# Reading the interface between an antibody Fv and a YmaF family protein

The starting design was an antibody Fv set against a YmaF family protein from Eubacteriales, possibly a single domain of it.

Target: MKMHHVHNYYNKTTFDQGHTHKMRGVTSYEIPTGNSHVHSYNGVTTVDRAHVHHYSGVTGPAIPLAGGGHTHEYQGPTTIDQGHCHHYKSLTGKEKATP

Starting design: VH: EVQLVESGGGLVQPGGSLRLSCAASGFLFDSYLMNWVRQAPGKGLEWVGEIVKIDEEDTTHYAESVKGRFTISRDDSKNSLYLQMNSLKTEDTAVYYCARLAYYVSSGRFEPGALYPWGQGTTVTVSS VL: DIVMTQTPLSLSVTPGQPASISCKSSQSLLDSDGINFLNWVLQKPGQSPQRLIYEASNRASGVPDRFSGSGSGTDFTLKISRVEAEDVGVYYCMQLLGRRTFGQGTKLEIK

Computed backbone of the complex, before any changes:
């Protein structure tokens, strides 16, 4: 059985228009990029001030952790909703193997 | 311009304590792996430890030589990294550097394993 | 921890001549995706360390193309095709597969 992996992620967006949103999800399987790999992700933020934002993107390449395993940076804007957007920049959790 | 500046070094007796600080400018800590590296006089580089924020929580790892005695922390509101050193020994005498493990360095270039920037270092002397 | 062994520990080179530094690890630095987690770092006299090579063979931003890294698994090499005066300093290999460890350093001097 070939093992693939994903990464959980969780962060807060920038504080804009007097509020922030949380992002939580799981990435795609690894996407090879030459000598490394990346992951895609998408989702919807938590509700705050009676709205949400959508987000999507592709992570940076693998960053090795001192405790073993690796993480990926993800960053970008959310969609615009109610005349504004937020930004995020964070690191995923460690890889989680899936069958 | 990205910069790291260490401070808090000085002379301390064996068994004492000292807290080092590392202040960042030109970037925010919250999405990077931050490292402490030291260099004893006339010797090579020795990794001390690492802190990374995953899922809004800090995770730390340490070299065996300092585990249990040193604690890395950070304060994102002050954009600062700290090294609390307890139970100091003469072999802890060194210049202490902080360094960021970078994955975007400039203009869209990826350097996921490179350490950049490095601070200019702060000197700790542990002596009776 | 992974032990990193550099050879030679000291190297004296005539300007314009090549230089080669070896780094060997006590276990493979190749991860499951085929990435070698090996860096090269330079410390020039009186300066903080600076990045040179990451992932065994990728030059960091601003590093001249006369520097090249090669190798895989346990055996790695840093080469300077033509040594210049500004290349003097101590070169370290560093592994990032686990708890970070450095080689002993190789001091490069100009004859």
């Amino acid at each position: 059985m070939k093992m693939h992996h994903v990464h959980n992620y969780y962060n807060k967006t920038t504080f804009d228009q007097g509020h922030t949103h949380k992002m939580r999800g799981v990435t795609s399987y690894e996407i090879p990029t030459g000598n490394s790999h990346v992951h895609s992700y998408n989702g919807v933020t938590t509700v705050d001030r009676a709205h949400v934002h959508h987000y999507s993107g592709v992570t940076g390449p693998a960053i090795p952790l001192a405790g073993g395993g690796h993480t990926h940076e993800y960053q970008g804007p959310t969609t615009i909703d109610q005349g504004h957007c937020h930004h995020y920049k964070s690191l995923t959790g460690k890889e989680k193997a899936t069958p | 311009e990205v910069q790291l500046v260490e401070s808090g070094g000085g002379l301390v007796q064996p068994g004492g304590s000292l807290r080092l600080s590392c202040a960042a400018s030109g970037f925010l800590f919250d999405s990077y792996l931050m490292n402490w590296v030291r260099q004893a006089p006339g010797k090579g580089l020795e990794w001390v430890g690492e802190i990374v924020k995953i899922d809004e929580e800090d995770t730390t790892h340490y070299a065996e030589s300092v585990k249990g005695r040193f604690t890395i922390s950070r304060d994102d509101s002050k954009n600062s990294l700290y090294l609390q050193m307890n139970s100091l020994k003469t072999e802890d005498t060194a210049v202490y550097y902080c360094a960021r493990l970078a994955y975007y360095v400039s203009s869209g270039r990826f350097e996921p394993g490179a350490l950049y920037p490095w601070g200019q270092g702060t000197t700790v002397t542990v002596s009776s | 921890d992974i032990v990193m062994t550099q050879t030679p520990l000291s190297l004296s080179v005539t300007p314009g001549q090549p230089a080669s530094i070896s780094c060997k690890s006590s276990q493979s630095l190749l991860d499951s995706d085929g990435i070698n987690f090996l860096n090269w770092v330079l410390q020039k006299p009186g300066q903080s360390p600076q990045r040179l090579i990451y992932e065994a063979s990728n030059r960091a931003s601003g590093v001249p193309d006369r520097f090249s890294g090669s190798g895989s698994g346990t055996d790695f090499t840093l080469k300077i095709s033509r040594v210049e005066a500004e290349d003097v300093g101590v070169y370290y290999c560093m592994q990032l597969l686990g708890r970070r460890t450095f080689g002993q350093g190789t001091k490069l001097e100009i004859k």

All structures and outcomes here were predicted computationally, and none was checked by experiment. Numbering runs sequentially along each chain, and binder residues are marked VH or VL.

The Fv sat around target residues 61–67. VL R100 hydrogen-bonded to the backbone of target P64, while the backbone of target A66 bonded to VH E50 and the VL R99 backbone. VL F37, VH W47, VH H61, VH Y103 and VH F110 packed along the same stretch. Further out, VH D55 and VH E56 met target strand Y10–K12, VH Y32 reached target K89, and VL D33 and VL I35 lay against target N35–H37.

Each mutant was made from the best design so far, the incumbent, and compared with it.

## 1. VH D55→T and VL F37→D

The mutant with VH D55→T and VL F37→D was predicted to bind far more weakly than the starting design. VH D55 had packed against target Y10 and bonded to its backbone, and VL F37 had rested on target P64. The mutant could not be placed reliably. A carboxylate is a poor partner for a proline ring, though either change could have been responsible.

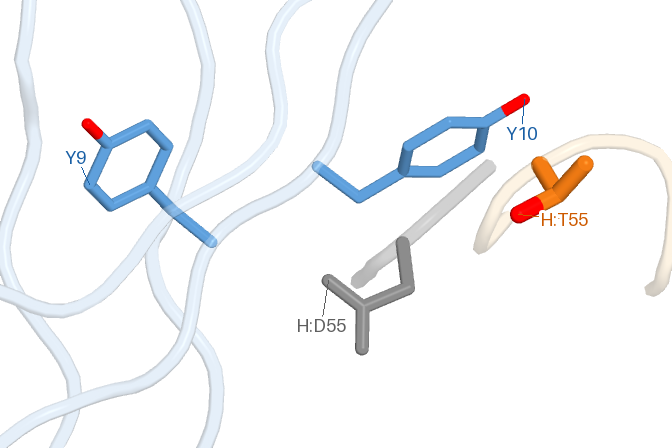
VH D55→T laid onto the earlier pose near target Y9 and Y10, with the old side chain gray, the new one orange and target residues blue. Throughout, dashed lines are the polar contacts of just the one model drawn; some don't hold up in repeat predictions, and the text doesn't count them.

## 2. VH Y104→L and VL R100→Y

Introducing VH Y104→L and VL R100→Y gave a steep decline in predicted binding. VH Y104 had only grazed target G60 and E73, whereas VL R100 had bonded to target P64 and packed against L65 and A66. No convincing complex emerged. The arginine had more to lose, making its replacement the likelier cause.

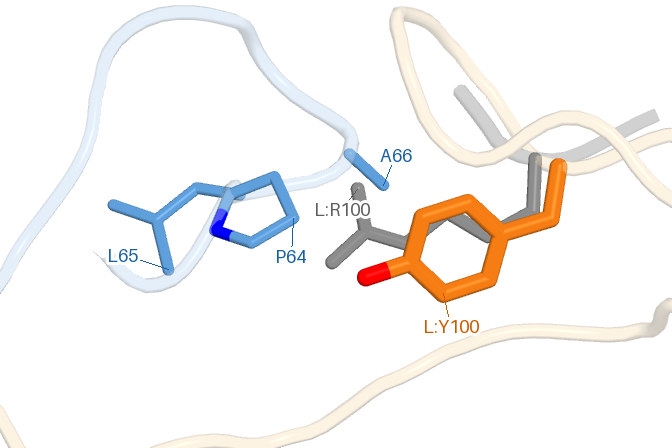
VL R100→Y beside target P64, L65 and A66.

## 3. VH S106→F and VL R99→Q

VH S106→F with VL R99→Q appeared to improve modelled binding, and this mutant became the incumbent. VH S106 had lacked a steady contact, but the larger phenylalanine reached target Q75. VL Q99 kept the bond to target A66, which joined two backbones and needed no particular side chain. The added packing was a plausible source of the gain, although neither change was tested alone.

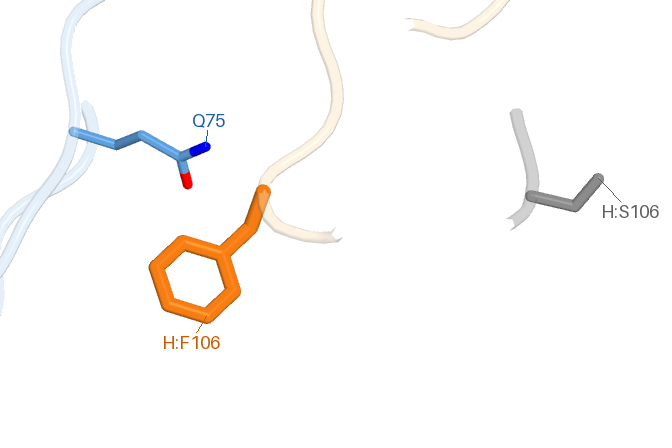
VH S106→F near target Q75, with the old binder laid onto the new pose.

## 4. VL I35→L and VL G98→L

For VL I35→L with VL G98→L, predicted affinity went down. VL L35 lay against target N35 and S36, as isoleucine had. VL G98 had brushed target A66, and leucine there brushed L65 and G68 too. These contacts did not explain the decline; losing glycine's backbone freedom may have strained the loop.

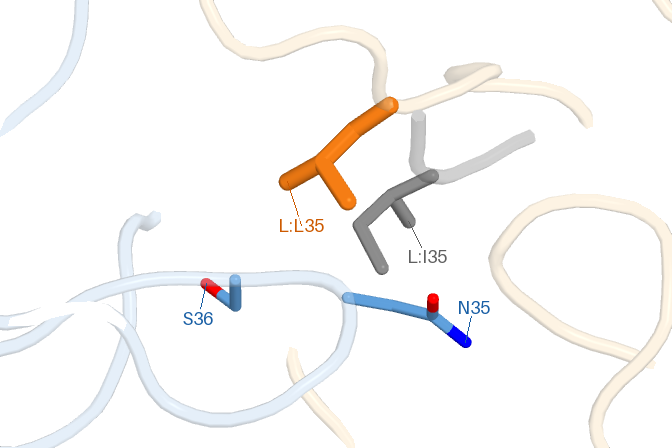
VL I35→L beside target N35 and S36.

## 5. VH P112→Y and VL D33→T

The mutant with VH P112→Y and VL D33→T was expected to bind about as well as the incumbent, which stayed in place. VH position 112 traded a faint contact with target P61 for one with E73. VL T33 still packed against target H37 but lost aspartate's hydrogen bond to it and the contact with S36. Elsewhere, VH L33 left target I63 and VH F106 left target Q75. Why these losses cost so little was unclear.

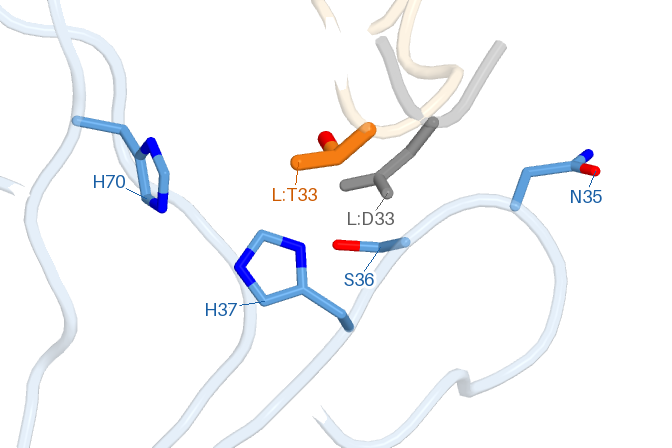
VL D33→T with target N35, S36, H37 and H70.

## 6. VH V105→R and VL R100→F

Putting in VH V105→R and VL R100→F produced a large drop in computed binding. VH V105 had scarcely met target E73 and Q75, while VL R100 had held target P64 and A66. The mutant had no dependable pose. A phenylalanine side chain cannot donate a hydrogen bond to a backbone carbonyl, which may have mattered, as might the new charge on VH.

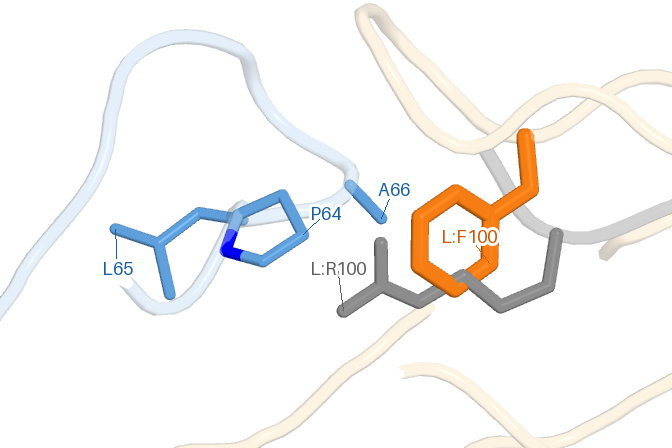
VL R100→F with target P64, L65 and A66.

## 7. VH E56→Y and VL R100→V

VH E56→Y with VL R100→V appeared to impair predicted binding severely. VH E56 had lain along target Y10 and N11 and bonded to the K12 backbone, and VL R100 had bonded to the target P64 backbone. The Fv found no reliable position, perhaps because two separate anchors were disturbed at once.

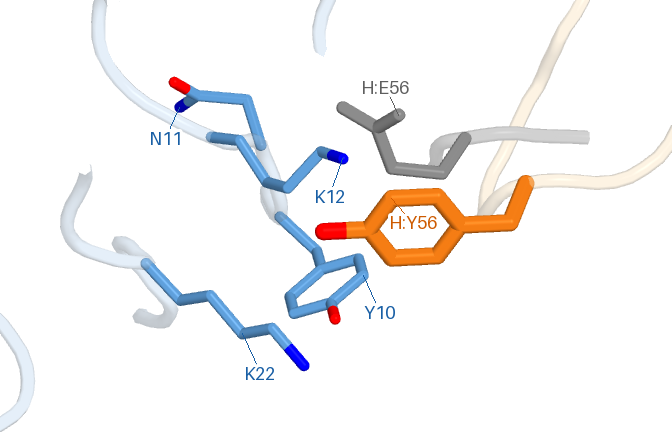
VH E56→Y laid onto the earlier pose, with target Y10, N11, K12 and K22.

## 8. VH E50→M and VL G98→I

With VH E50→M and VL G98→I, computed affinity was sharply down. Both original residues had faced target A66: VH E50 packed against it and bonded to its backbone, and VL G98 touched it lightly. The new arrangement was too uncertain to read. Methionine is a poor hydrogen-bond acceptor, and branched isoleucine may have crowded a place suited to glycine.

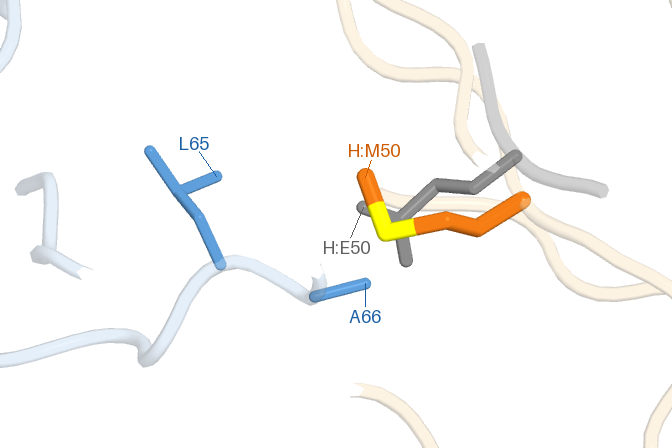
VH E50→M beside target L65 and A66.

## 9. VL D33→R and VL R100→Y

The mutant carrying VL D33→R and VL R100→Y was predicted to bind much more weakly than the incumbent. VL D33 had packed against target S36 and H37 and bonded to the histidine. No trustworthy pose remained. Reversing the charge may have spoiled that pairing, but removing the VL R100 side chain from target P64 could have sufficed.

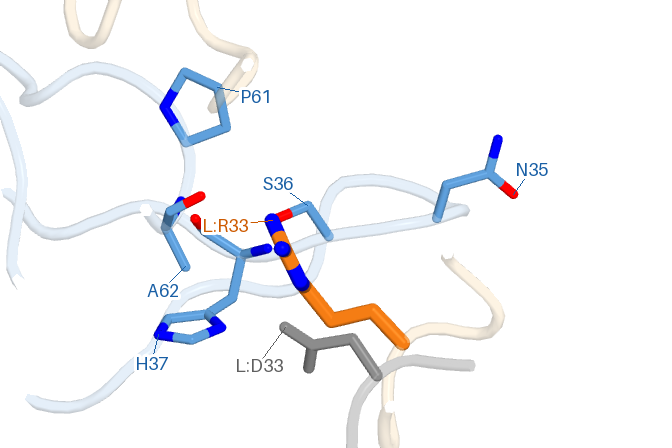
VL D33→R laid onto the earlier pose, with target N35, S36, H37, P61 and A62.

## 10. VH P112→A and VL L96→D

Introducing VH P112→A and VL L96→D brought a large decline in modelled binding. VH A112 lost proline's slight contact with target P61, and VL D96 grazed target P64 as leucine had. VH F106 even gained packing against target V58 and T59, so the contacts explained little. Possible costs were a partly buried charge and a looser VH loop.

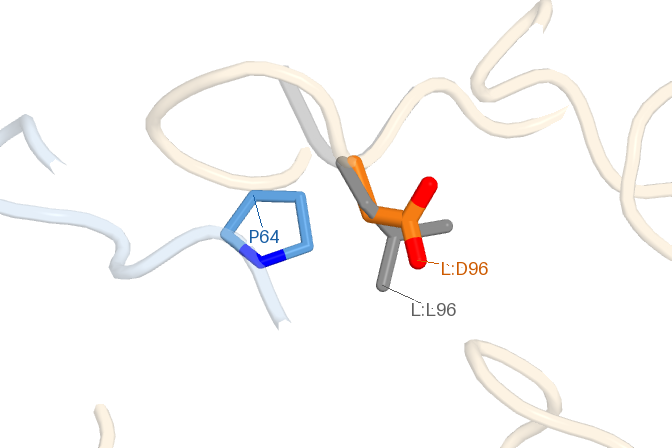
VL L96→D near target P64.

## 11. VH E56→M and VL R100→Y

VH E56→M with VL R100→Y appeared to weaken computed binding greatly. The original residues had bonded to the backbones of target K12 and P64, respectively, and their replacements could not be located with confidence. Methionine roughly kept glutamate's length without its carboxylate, but its effect could not be separated from losing the arginine.

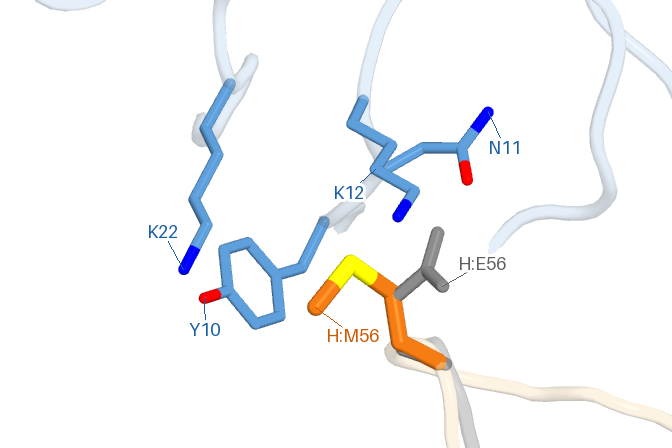
VH E56→M with target Y10, N11, K12 and K22.

## 12. VH E56→D and VL R100→K

For VH E56→D with VL R100→K, predicted affinity fell steeply. Both charges were preserved, yet no reliable pose showed the bonds to target K12 and P64 surviving. Aspartate is shorter than glutamate, and lysine lacks arginine's flat array of hydrogen-bond donors. Reach or geometry therefore seemed to matter at one or both positions.

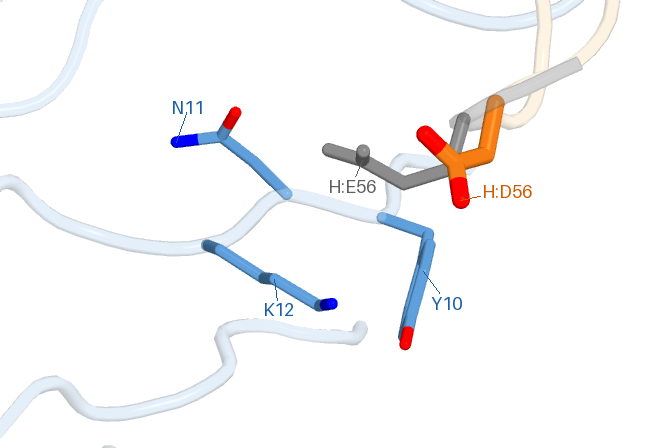
VH E56→D beside target Y10, N11 and K12.

## 13. VL D33→S and VL R100→G

The mutant with VL D33→S and VL R100→G was expected to bind far less well than the incumbent. Serine shortened the side chain that had bonded to target H37, and glycine removed the one that had met target P64 and A66. No settled pose emerged. Since threonine had been tolerated at VL position 33, the missing arginine was the stronger suspect.

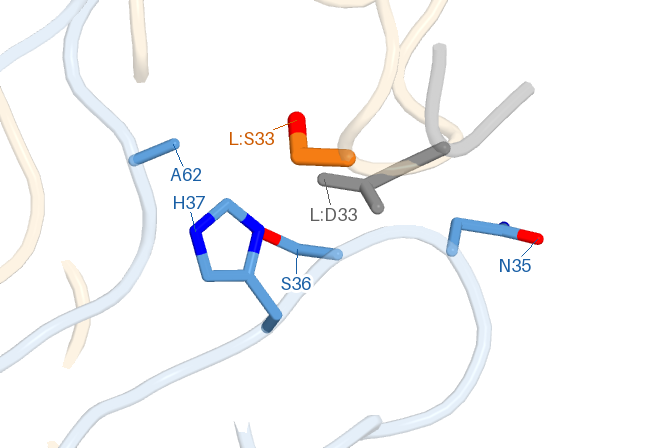
VL D33→S with target N35, S36, H37 and A62.

## 14. VH D55→A and VH F110→Y

Introducing VH D55→A and VH F110→Y gave an improvement in predicted binding and a new incumbent. VH A55 still packed against target Y10, without aspartate's backbone bond. VH F110 had by then no steady contact, whereas tyrosine rested on target P61, a favorable pairing of aromatic ring and proline. VH V52 replaced VH I54 against target L65, and VH L33 left target I63.

Neither change could be credited alone. The VH D55 bond did seem dispensable, which cast suspicion on VL F37→D in the first mutant.

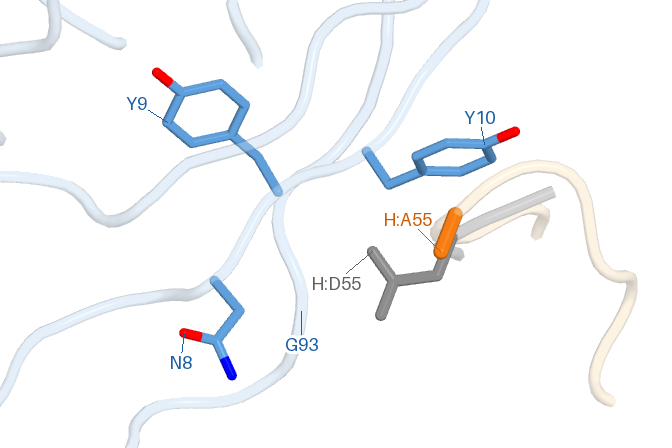
VH D55→A with target N8, Y9, Y10 and G93.

## 15. VH V105→L and VL D33→E

VH V105→L with VL D33→E appeared to impair modelled binding. VH L105 skimmed target E73 and Q75, as valine had, and also K89. VL E33 kept the packing against target H37 but lost the hydrogen bond. That loss was at most a partial explanation, because the threonine mutant had lost the same bond without declining.

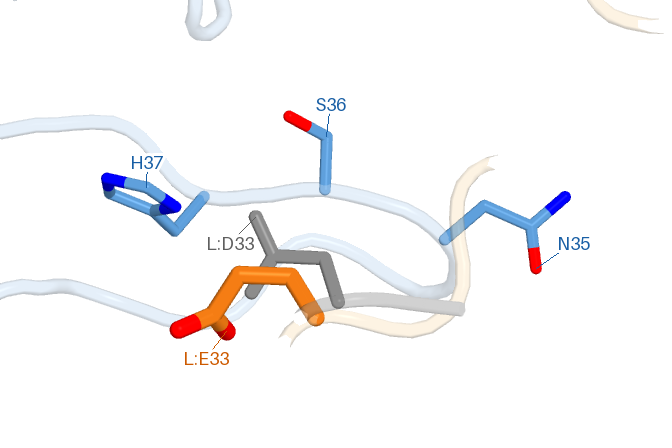
VL D33→E beside target N35, S36 and H37.

## The resulting design and what the target favored

The best design was mutant 14, carrying VH D55→A, VH S106→F, VH F110→Y and VL R99→Q. It was predicted to bind better than the start, and its interface was modelled with moderate confidence.

Final design: VH: EVQLVESGGGLVQPGGSLRLSCAASGFLFDSYLMNWVRQAPGKGLEWVGEIVKIAEEDTTHYAESVKGRFTISRDDSKNSLYLQMNSLKTEDTAVYYCARLAYYVFSGRYEPGALYPWGQGTTVTVSS VL: DIVMTQTPLSLSVTPGQPASISCKSSQSLLDSDGINFLNWVLQKPGQSPQRLIYEASNRASGVPDRFSGSGSGTDFTLKISRVEAEDVGVYYCMQLLGQRTFGQGTKLEIK

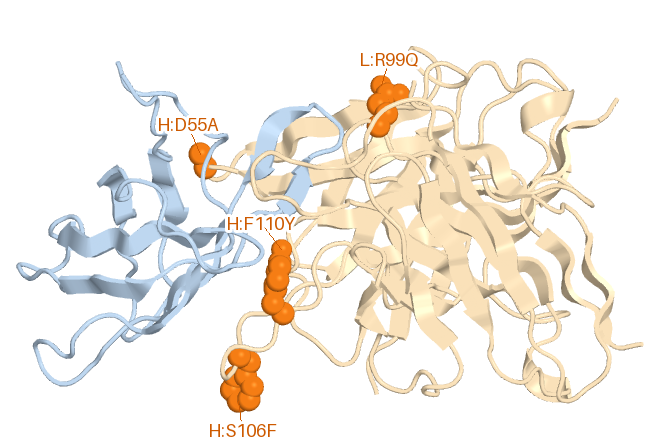
The whole final complex, with the target pale blue, the binder pale orange and side chains that differ from the start as orange spheres.

The predictions favored a binder that hydrogen-bonded to the backbone of target P64–A66 and surrounded it with rings. The clearest preference was arginine at VL 100: every mutant with tyrosine, phenylalanine, valine, lysine or glycine there fared far worse, though each carried a second change. Thinner evidence supported glutamate at VH 50 and an aromatic residue at VL 37. VL 99 bonded through its backbone and accepted glutamine. VH Y32, W47, H61 and Y103 also lined the interface but were never varied.

Around that center, the predictions favored phenylalanine at VH 106, tyrosine at VH 110 and alanine at VH 55, each as part of a pair. VL 33 suited aspartate facing target H37, with threonine tolerated. Glutamate at VH 56 held the target K12 backbone, but was only ever changed alongside VL R100. The changes to avoid, on this computed evidence, were removing that arginine, adding bulk at VL G98, and placing a carboxylate near target P64 at VL 37 or VL 96.